# Reading side-chain swaps in a minibinder against an antibiotic biosynthesis monooxygenase

The target, an antibiotic biosynthesis monooxygenase from Alphaproteobacteria: MSVMVVIRFPVAHSAVVEWASKNSELLDPIVKLFDKHKRISHRAATSATEFVDFDEWPSAEAYAAFKAEAGPYIEKFETAFGHRSTDAIYEMVE

The starting binder, 86 residues long: DEEEERIVEELMRLKRRMDRLRERFLRTRDPGERERIRREFRELLIRFARALARFARRLGRGGASRPSNYLFYFQVALVMYRNMLA

This is the structural model for those sequences.
């Protein structure tokens, strides 16, 4: 059963993009892992103070495998950036 | 969808060319070469920005698709490239 993973950052999307544009080497190892672990889709929404990802994965297990491999890179990115994300996992409702 | 995949391929091709030009620009001291690189880079940046806009519009209309995995990556690249020309 596919899942929606909602990820929240406590900064606007433009701030994340601007920071990442100056630190792209921290992003590169993460990008390939989305396809490797079969992420179905990604979209984002933002306000002035928060940015939210809506990521669909083929299963909770696929997302867990992604987190296990990407975790060190995500930790490095968020530590350097100075902001932590949170995630919430939802089963898709038909 | 096939169009989304084609746009991702176009963006990746443009990105590879722009990354190589950026590397050369950062290393060369010759004013003439720097100016030629900036001109080519600006032309590629216009094409990259147009392709990314088409991509974002198409993703906004569609359902789930794996090409959407690249949206943030390309958004970050666009800002990086624009900063080079600033």
């Amino acid at each position: 059963m596919s899942v929606m993973v909602v990820i929240r950052f406590p900064v606007a999307h433009s701030a994340v993009v601007e920071w990442a544009s100056k630190n792209s080497e921290l992003l590169d190892p993460i990008v390939k892992l989305f396809d490797k672990h079969k992420r179905i889709s990604h979209r984002a929404a933002t306000s002035a103070t928060e940015f939210v990802d809506f990521d669909e994965w083929p299963s909770a297990e696929a997302y867990a495998a992604f987190k296990a491999e990407a975790g060190p890179y995500i930790e490095k990115f968020e530590t350097a950036f100075g902001h932590r994300s949170t995630d919430a996992i939802y089963e898709m409702v038909e | 969808d096939e169009e989304e995949e084609r746009i991702v391929e176009e963006l990746m091709r443009l990105k590879r060319r722009m990354d190589r030009l950026r590397e050369r620009f950062l290393r060369t001291r010759d004013p003439g070469e720097r100016e030629r690189i900036r001109r080519e880079f600006r032309e590629l940046l216009i094409r990259f920005a147009r392709a990314l806009a088409r991509f974002a519009r198409r993703l906004g209309r569609g359902g789930a698709s794996r090409p959407s995995n690249y949206l943030f990556y390309f958004q970050v690249a666009l800002v990086m490239y624009r900063n080079m020309l600033a």

The site spans a helical stretch of the target, His13 to Asp35, then loop residue Arg39 and a strand running from Ile40 to His42. The binder initially engages it through helix 3. All structures and binding effects here come from prediction, and none is measured. Each mutant is built on the working design, the best so far, and compared with it.

## The edge near target Val17 and Ser21

The first mutant is Pro31→Arg/Ala64→Asp/Val79→Ala. Binder Pro31 has no stable contact, Ala64 grazes target Ile40, Ser41 and Glu56, and Val79 rests on target Val17 and Ser21. Predicted affinity rises sharply, and all three swaps enter the working design.

The new side chains touch little or nothing. However, binder helix 1 gains contacts: its Lys15 bonds to target Ser24 and Asp28, and its Arg22 to the target's Ser21 backbone. Some helix 3 hydrogen bonds to the target backbone disappear. The smaller alanine may let helix 1 settle closer, though no swap can be credited alone.

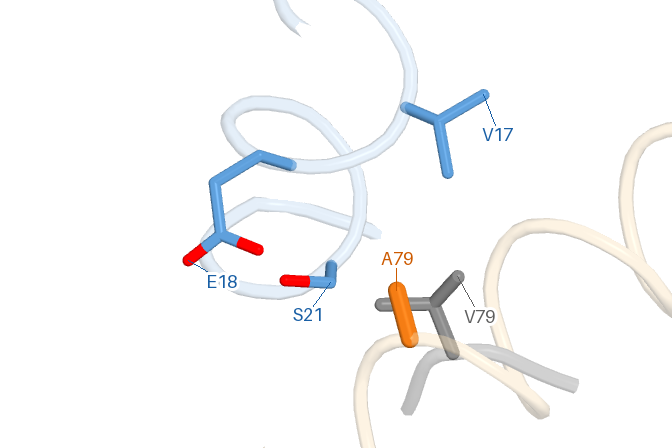
Val79→Ala beside target Val17, Glu18 and Ser21, with the old side chain gray, the new one orange and target residues blue. These views use one predicted model apiece and draw its polar contacts as dashes; the description keeps to bonds found in a majority of the models.

## The middle of the site and the Arg39 loop

In Val8→Lys/Asn69→Gln/Phe72→Leu, the original Val8 brushes target Asp35, Asn69 meets target Phe34 and hydrogen-bonds to Arg39, and Phe72 covers target Val17, Ala20 and Leu27. The mutant underperforms badly in silico. Lys8 and Gln69 both bond to target Asp35, but Leu72 retains only Leu27. Added polar contacts probably cannot replace the lost hydrophobic coverage.

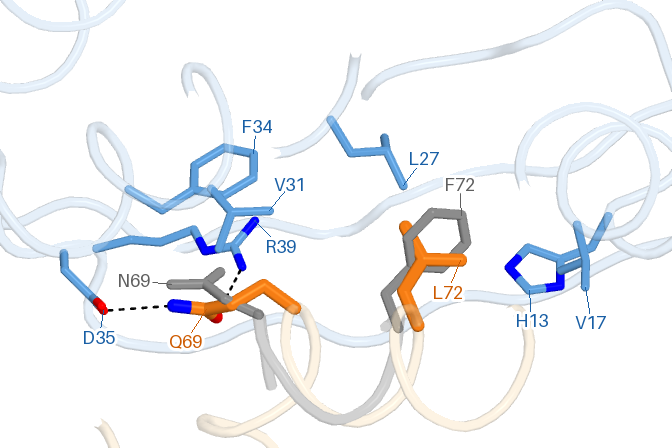
Asn69→Gln and Phe72→Leu with target Val17, Leu27, Phe34, Asp35 and Arg39.

Asp64→Arg/Asn69→Asp/Phe72→Tyr changes the same two anchoring positions, plus a loop residue that skims target Ile40. It is expected to reduce affinity. Arg64 pairs with target Asp35 and Asp69 with target Arg39, but each also approaches a like charge, Lys38 and Asp35 respectively. Tyr72 keeps its packing and bonds to the target's Val16 backbone. Repulsion and the cost of burying polar groups may outweigh these gains.

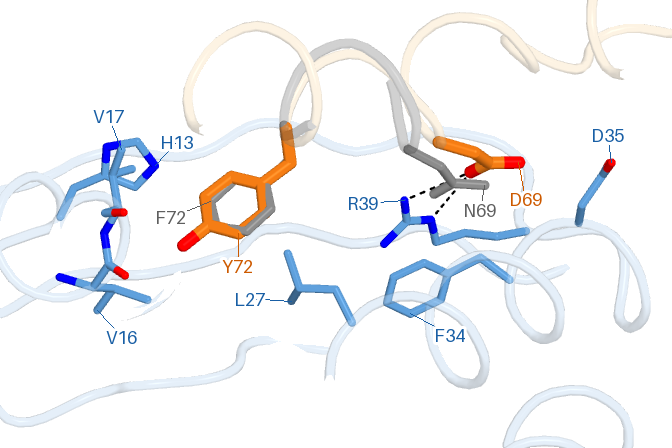
Phe72→Tyr and Asn69→Asp with target Val16, Val17, Leu27, Asp35 and Arg39.

Next comes Phe72→Leu/Tyr73→His/Asn83→Gln. Beside Phe72's hydrophobic patch, Tyr73 lies on target Leu27, Asp28 and Val31, hydrogen-bonding to Asp28, while Asn83 bonds to target Glu18. Predicted affinity falls steeply, and no reliable pose emerges. Shrinking two neighboring aromatics plausibly hollows out the interface.

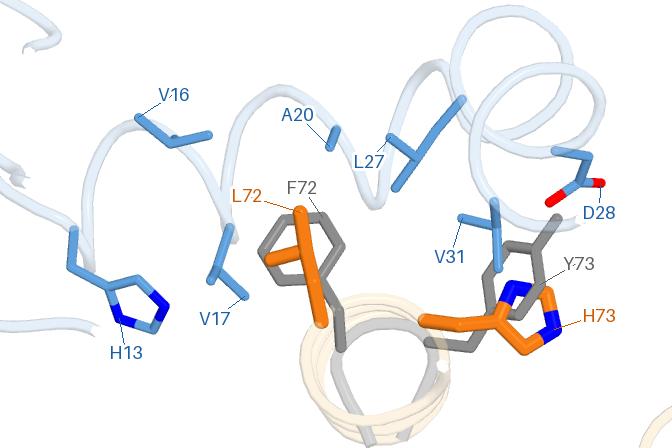
Phe72→Leu and Tyr73→His with target Val17, Ala20, Leu27, Asp28 and Val31.

Val8→Thr/Ser65→Asp/Met80→Leu replaces a light touch on target Asp35, a serine that bonds to target Arg39 and packs against Ser41, and a methionine on target Ser21. This is predicted to diminish binding greatly. The docking is uncertain, but aspartate could not donate a hydrogen bond to a backbone carbonyl as serine can.

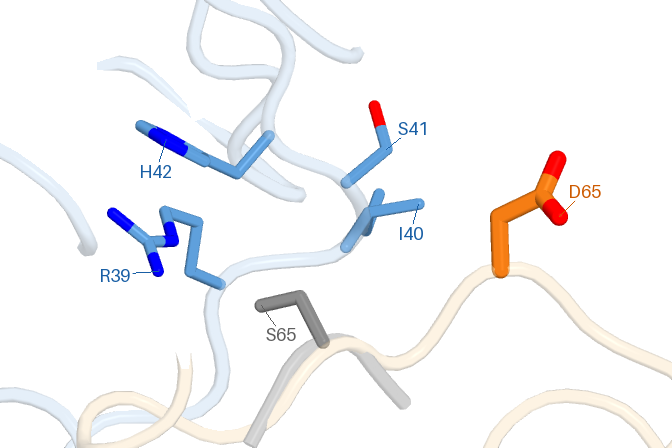
Ser65→Asp, overlaid on the earlier pose, with target Arg39, Ile40, Ser41 and His42.

## Around target Leu27, Asp28 and Val31

In Arg13→Ser/Leu59→Arg/Tyr73→Phe, only Tyr73 starts with stable contacts, including its hydrogen bond to target Asp28. The mutant outperforms the working design in silico and replaces it.

Phe73 still covers target Leu27, Asp28 and Val31, while Ser13 and Arg59 stay off the interface. Binder Met12 now packs against target Lys32, binder Lys15 against Asp28, and Ser65 makes a backbone hydrogen bond with target Ile40. Removing the hydroxyl may give helix 1 room around Asp28, although the distant swaps could also contribute.

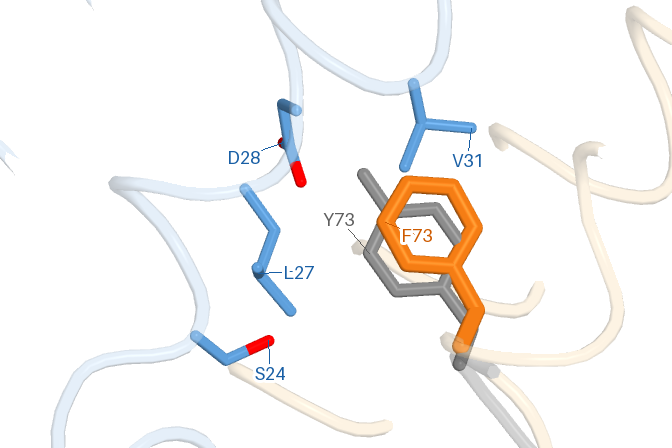
Tyr73→Phe with target Ser24, Leu27, Asp28 and Val31.

Asp19→Leu/Ser68→Met/Phe72→Leu alters binder Asp19, which bonds to target Ser24 near the like-charged Asp28, Ser68, which grazes target Arg39 and His42, and the ring over target Val17, Ala20 and Leu27. Predicted affinity drops heavily, leaving no trustworthy pose. Every mutant with Leu72 fares poorly, suggesting that leucine underfills this patch, though it is never tested alone.

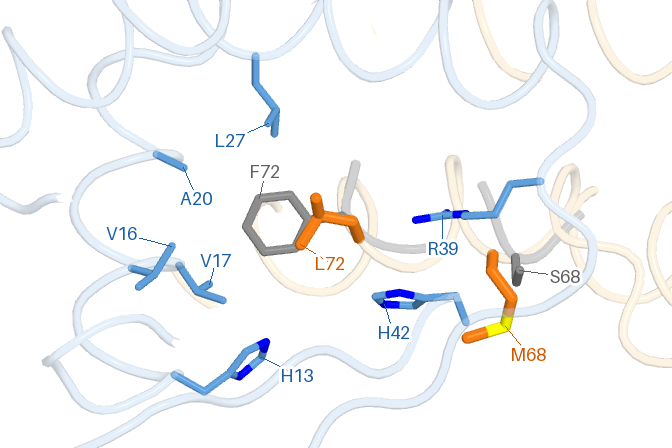
Phe72→Leu and Ser68→Met with target Val17, Ala20, Leu27, Arg39 and His42.

With Arg17→Ser/Phe73→Tyr/Leu78→Ile, the hydroxyl returns to the ring on target Leu27, Asp28 and Val31. Binder Arg17 and Leu78 have no lasting target contact. A large reduction in affinity is expected. The pose is too uncertain for contacts to explain it.

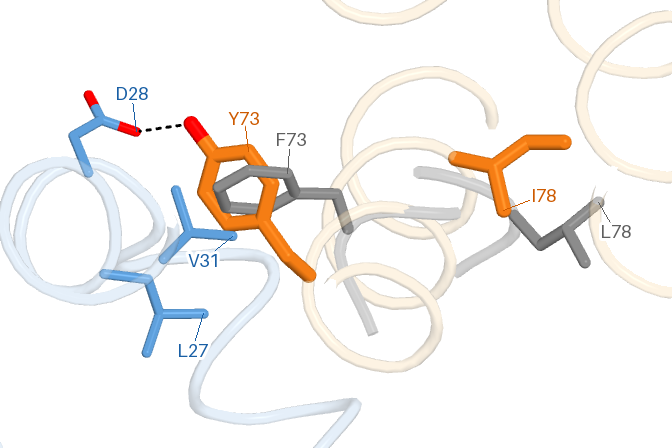
Phe73→Tyr and Leu78→Ile with target Leu27, Asp28 and Val31.

Pro67→Tyr/Phe73→Tyr/Leu78→Ile repeats two of those swaps alongside one at another noncontacting position. It also underperforms by a wide margin in silico. Tyr73 regains its bond to target Asp28, while binder Met12 loses target Lys32 and Lys15 loses its bonds to target Ser24. This fits the hydroxyl disturbing helix 1, but Ile78 appears in both mutants, and its β-branching could weaken helix 3.

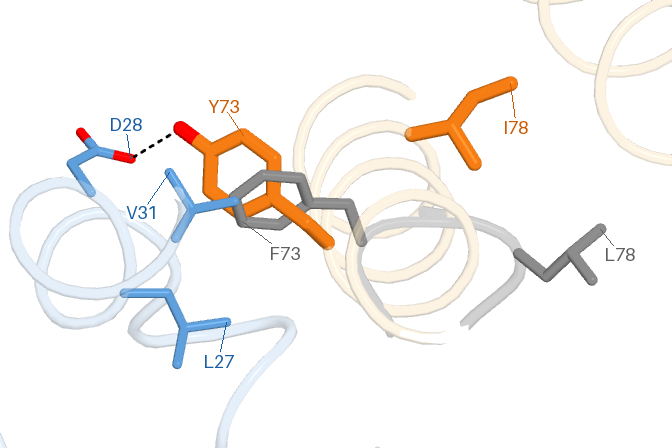
Phe73→Tyr and Leu78→Ile, here in the Tyr67 mutant, with target Leu27, Asp28 and Val31.

Ser68→Asn/Phe72→Trp/Phe73→Met changes both central rings and the serine skirting target Arg39 and His42. It is predicted to diminish binding. Asn68 bonds to the target's His42 backbone, Trp72 trades target Val17 and Ala20 for His13 and Val16, and Met73 keeps only Val31. Shape seems to matter more than hydrophobic bulk.

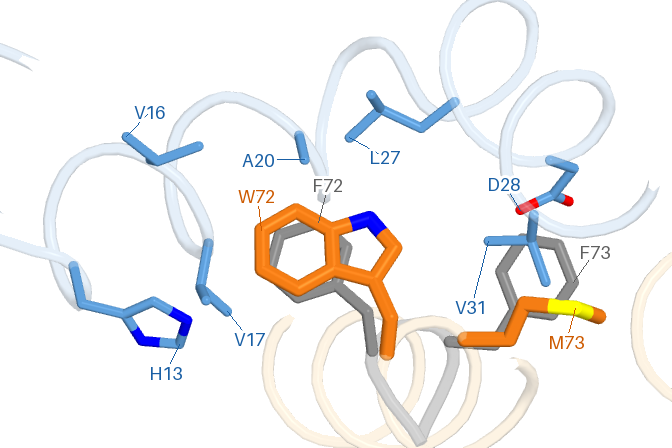
Phe72→Trp and Phe73→Met with target His13, Val16, Val17, Ala20, Leu27 and Val31.

Ala56→Arg/Phe73→Gln/Asn83→Gly involves a noncontacting alanine, the ring beside target Asp28, and the asparagine bonded to target Glu18. Predicted affinity falls sharply. The binder shifts, Gln73 reaches only target Val31, and neither Arg56 nor Gly83 holds a contact. Helix 1 also loses contacts with target Ser24 and Lys32. A flexible amide is probably a poor cover for target Leu27.

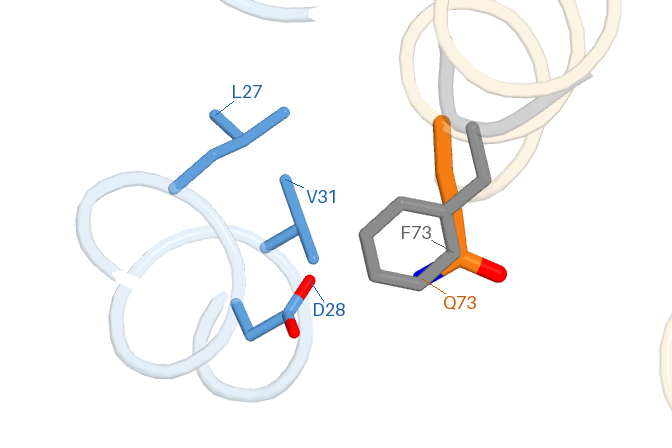
Phe73→Gln with target Leu27, Asp28 and Val31.

## Helix 1 and the polar rim

In Met12→Arg/Lys15→Ala/Phe73→Leu, all three original residues touch target Asp28. Met12 also meets target Lys32, Lys15 supplies a salt bridge and bonds to target Ser24, and Phe73 covers target Leu27 and Val31. The mutant is expected to reduce affinity. Arg12 pairs with target Asp35, Ala15 loses contact, and Leu73 keeps only Leu27 and Val31. Abandoning Asp28 is a likely cost.

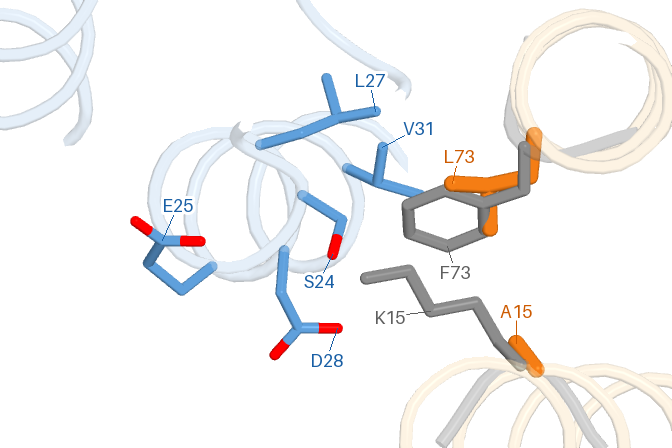
Phe73→Leu and Lys15→Ala with target Ser24, Leu27, Asp28 and Val31.

Asp19→Tyr/Gln75→Leu/Met80→Leu replaces the binder's aspartate at target Ser24, a glutamine brushing target His13 and Val17, and the methionine on target Ser21. It underperforms severely in silico, with no dependable pose. Tyrosine may crowd the rim, and Leu80 recurs from another poor mutant, but the cause is unresolved.

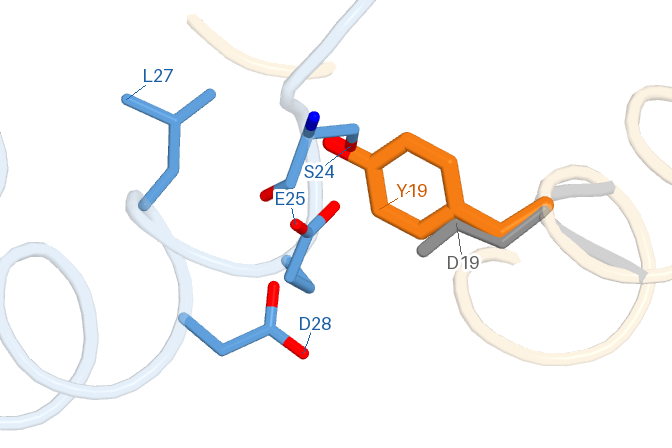
Asp19→Tyr, overlaid on the earlier pose, with target Ser24, Glu25, Leu27 and Asp28.

Asn69→Met/Met80→Asp/Asn83→Val changes the partners of target Phe34 and Arg39, Ser21, and Glu18, respectively. Predicted affinity plunges, and the binder cannot be placed reliably. Methionine and valine lack the amides that made the hydrogen bonds, which may explain part of the loss.

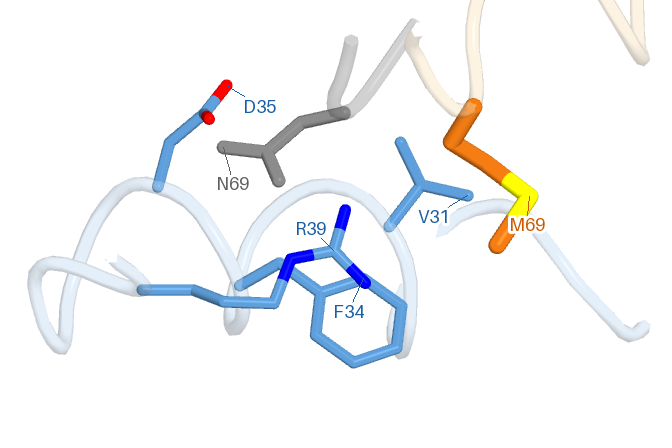
Asn69→Met with target Val31, Phe34, Asp35 and Arg39.

In Arg22→Glu/Asn69→Gln/Ala79→Ile, binder Arg22 starts against target Lys22 and bonded to the Ser21 backbone, Asn69 bonds to target Arg39, and Ala79 skims target Val17, Glu18 and Ser21. The swaps are predicted to diminish binding strongly, and the pose is unclear. Glutamate cannot donate arginine's hydrogen bond, and isoleucine may crowd a spot that suits alanine.

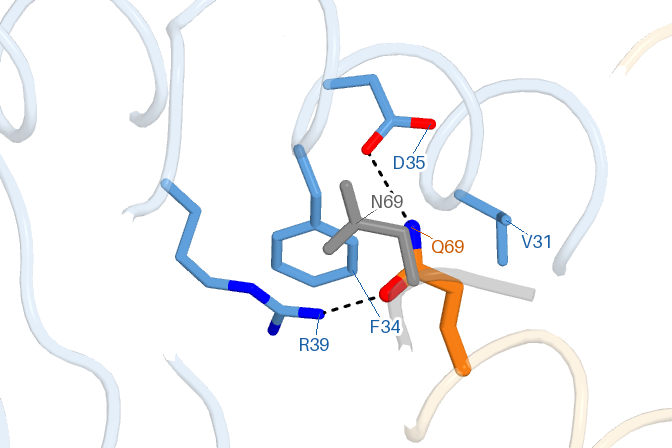
Asn69→Gln with target Val31, Phe34, Asp35 and Arg39.

Lys15→His/Asp19→Ala/Ser68→Thr replaces both binder residues bonded to target Ser24, including the lysine paired with Asp28, plus the serine near target His42. Predicted affinity falls. His15 packs on target Val31, Ala19 makes no stable contact, and Thr68 bonds to the target's His42 backbone. Relieving the repulsion between binder Asp19 and target Asp28 apparently does not repay the lost polar network.

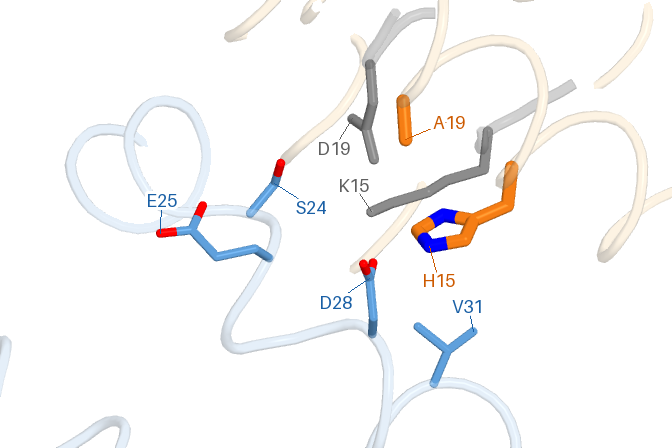
Lys15→His and Asp19→Ala with target Ser24, Glu25, Asp28 and Val31.

## What this target wants

The best design carries Arg13→Ser/Pro31→Arg/Leu59→Arg/Ala64→Asp/Tyr73→Phe/Val79→Ala. It far outperforms the start in silico, with a confidently modelled interface.

Its sequence: DEEEERIVEELMSLKRRMDRLRERFLRTRDRGERERIRREFRELLIRFARALARFARRRGRGGDSRPSNYLFFFQVALAMYRNMLA

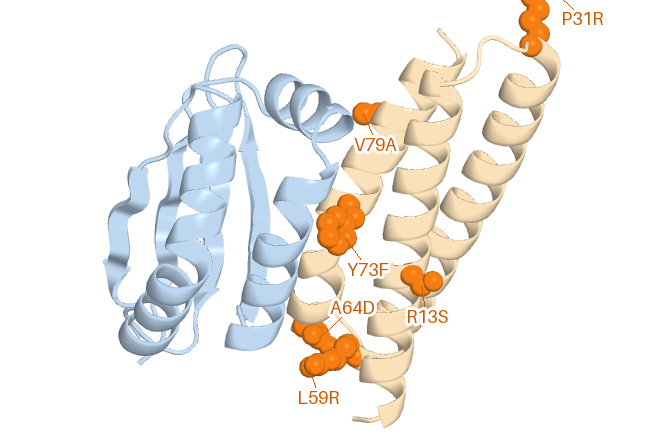
The final complex, with the target pale blue, the binder pale orange and side chains that differ from the start as orange spheres.

Since swaps always come in groups, these preferences are inferences. The predictions favor two phenylalanines at the center: binder Phe72 on target Val17, Ala20 and Leu27, and Phe73 on target Leu27, Asp28 and Val31. Binder Tyr70, Val76 and Met80 extend the packing, with a small residue at 79.

Around that core, they favor a long positive side chain at binder position 15 for target Asp28 and Ser24, supported by helix 1 residues Met12, Asp19 and Arg22. Short, neutral polar residues suit the ends: Ser65 at the target strand, Asn69 at target Arg39 and Asn83 at target Glu18. Binder Arg66 and Tyr70, never varied, hold target Asp35.

The predictions disfavor smaller, larger or more polar replacements for either central ring, and new salt bridges that cost packing or bring like charges together.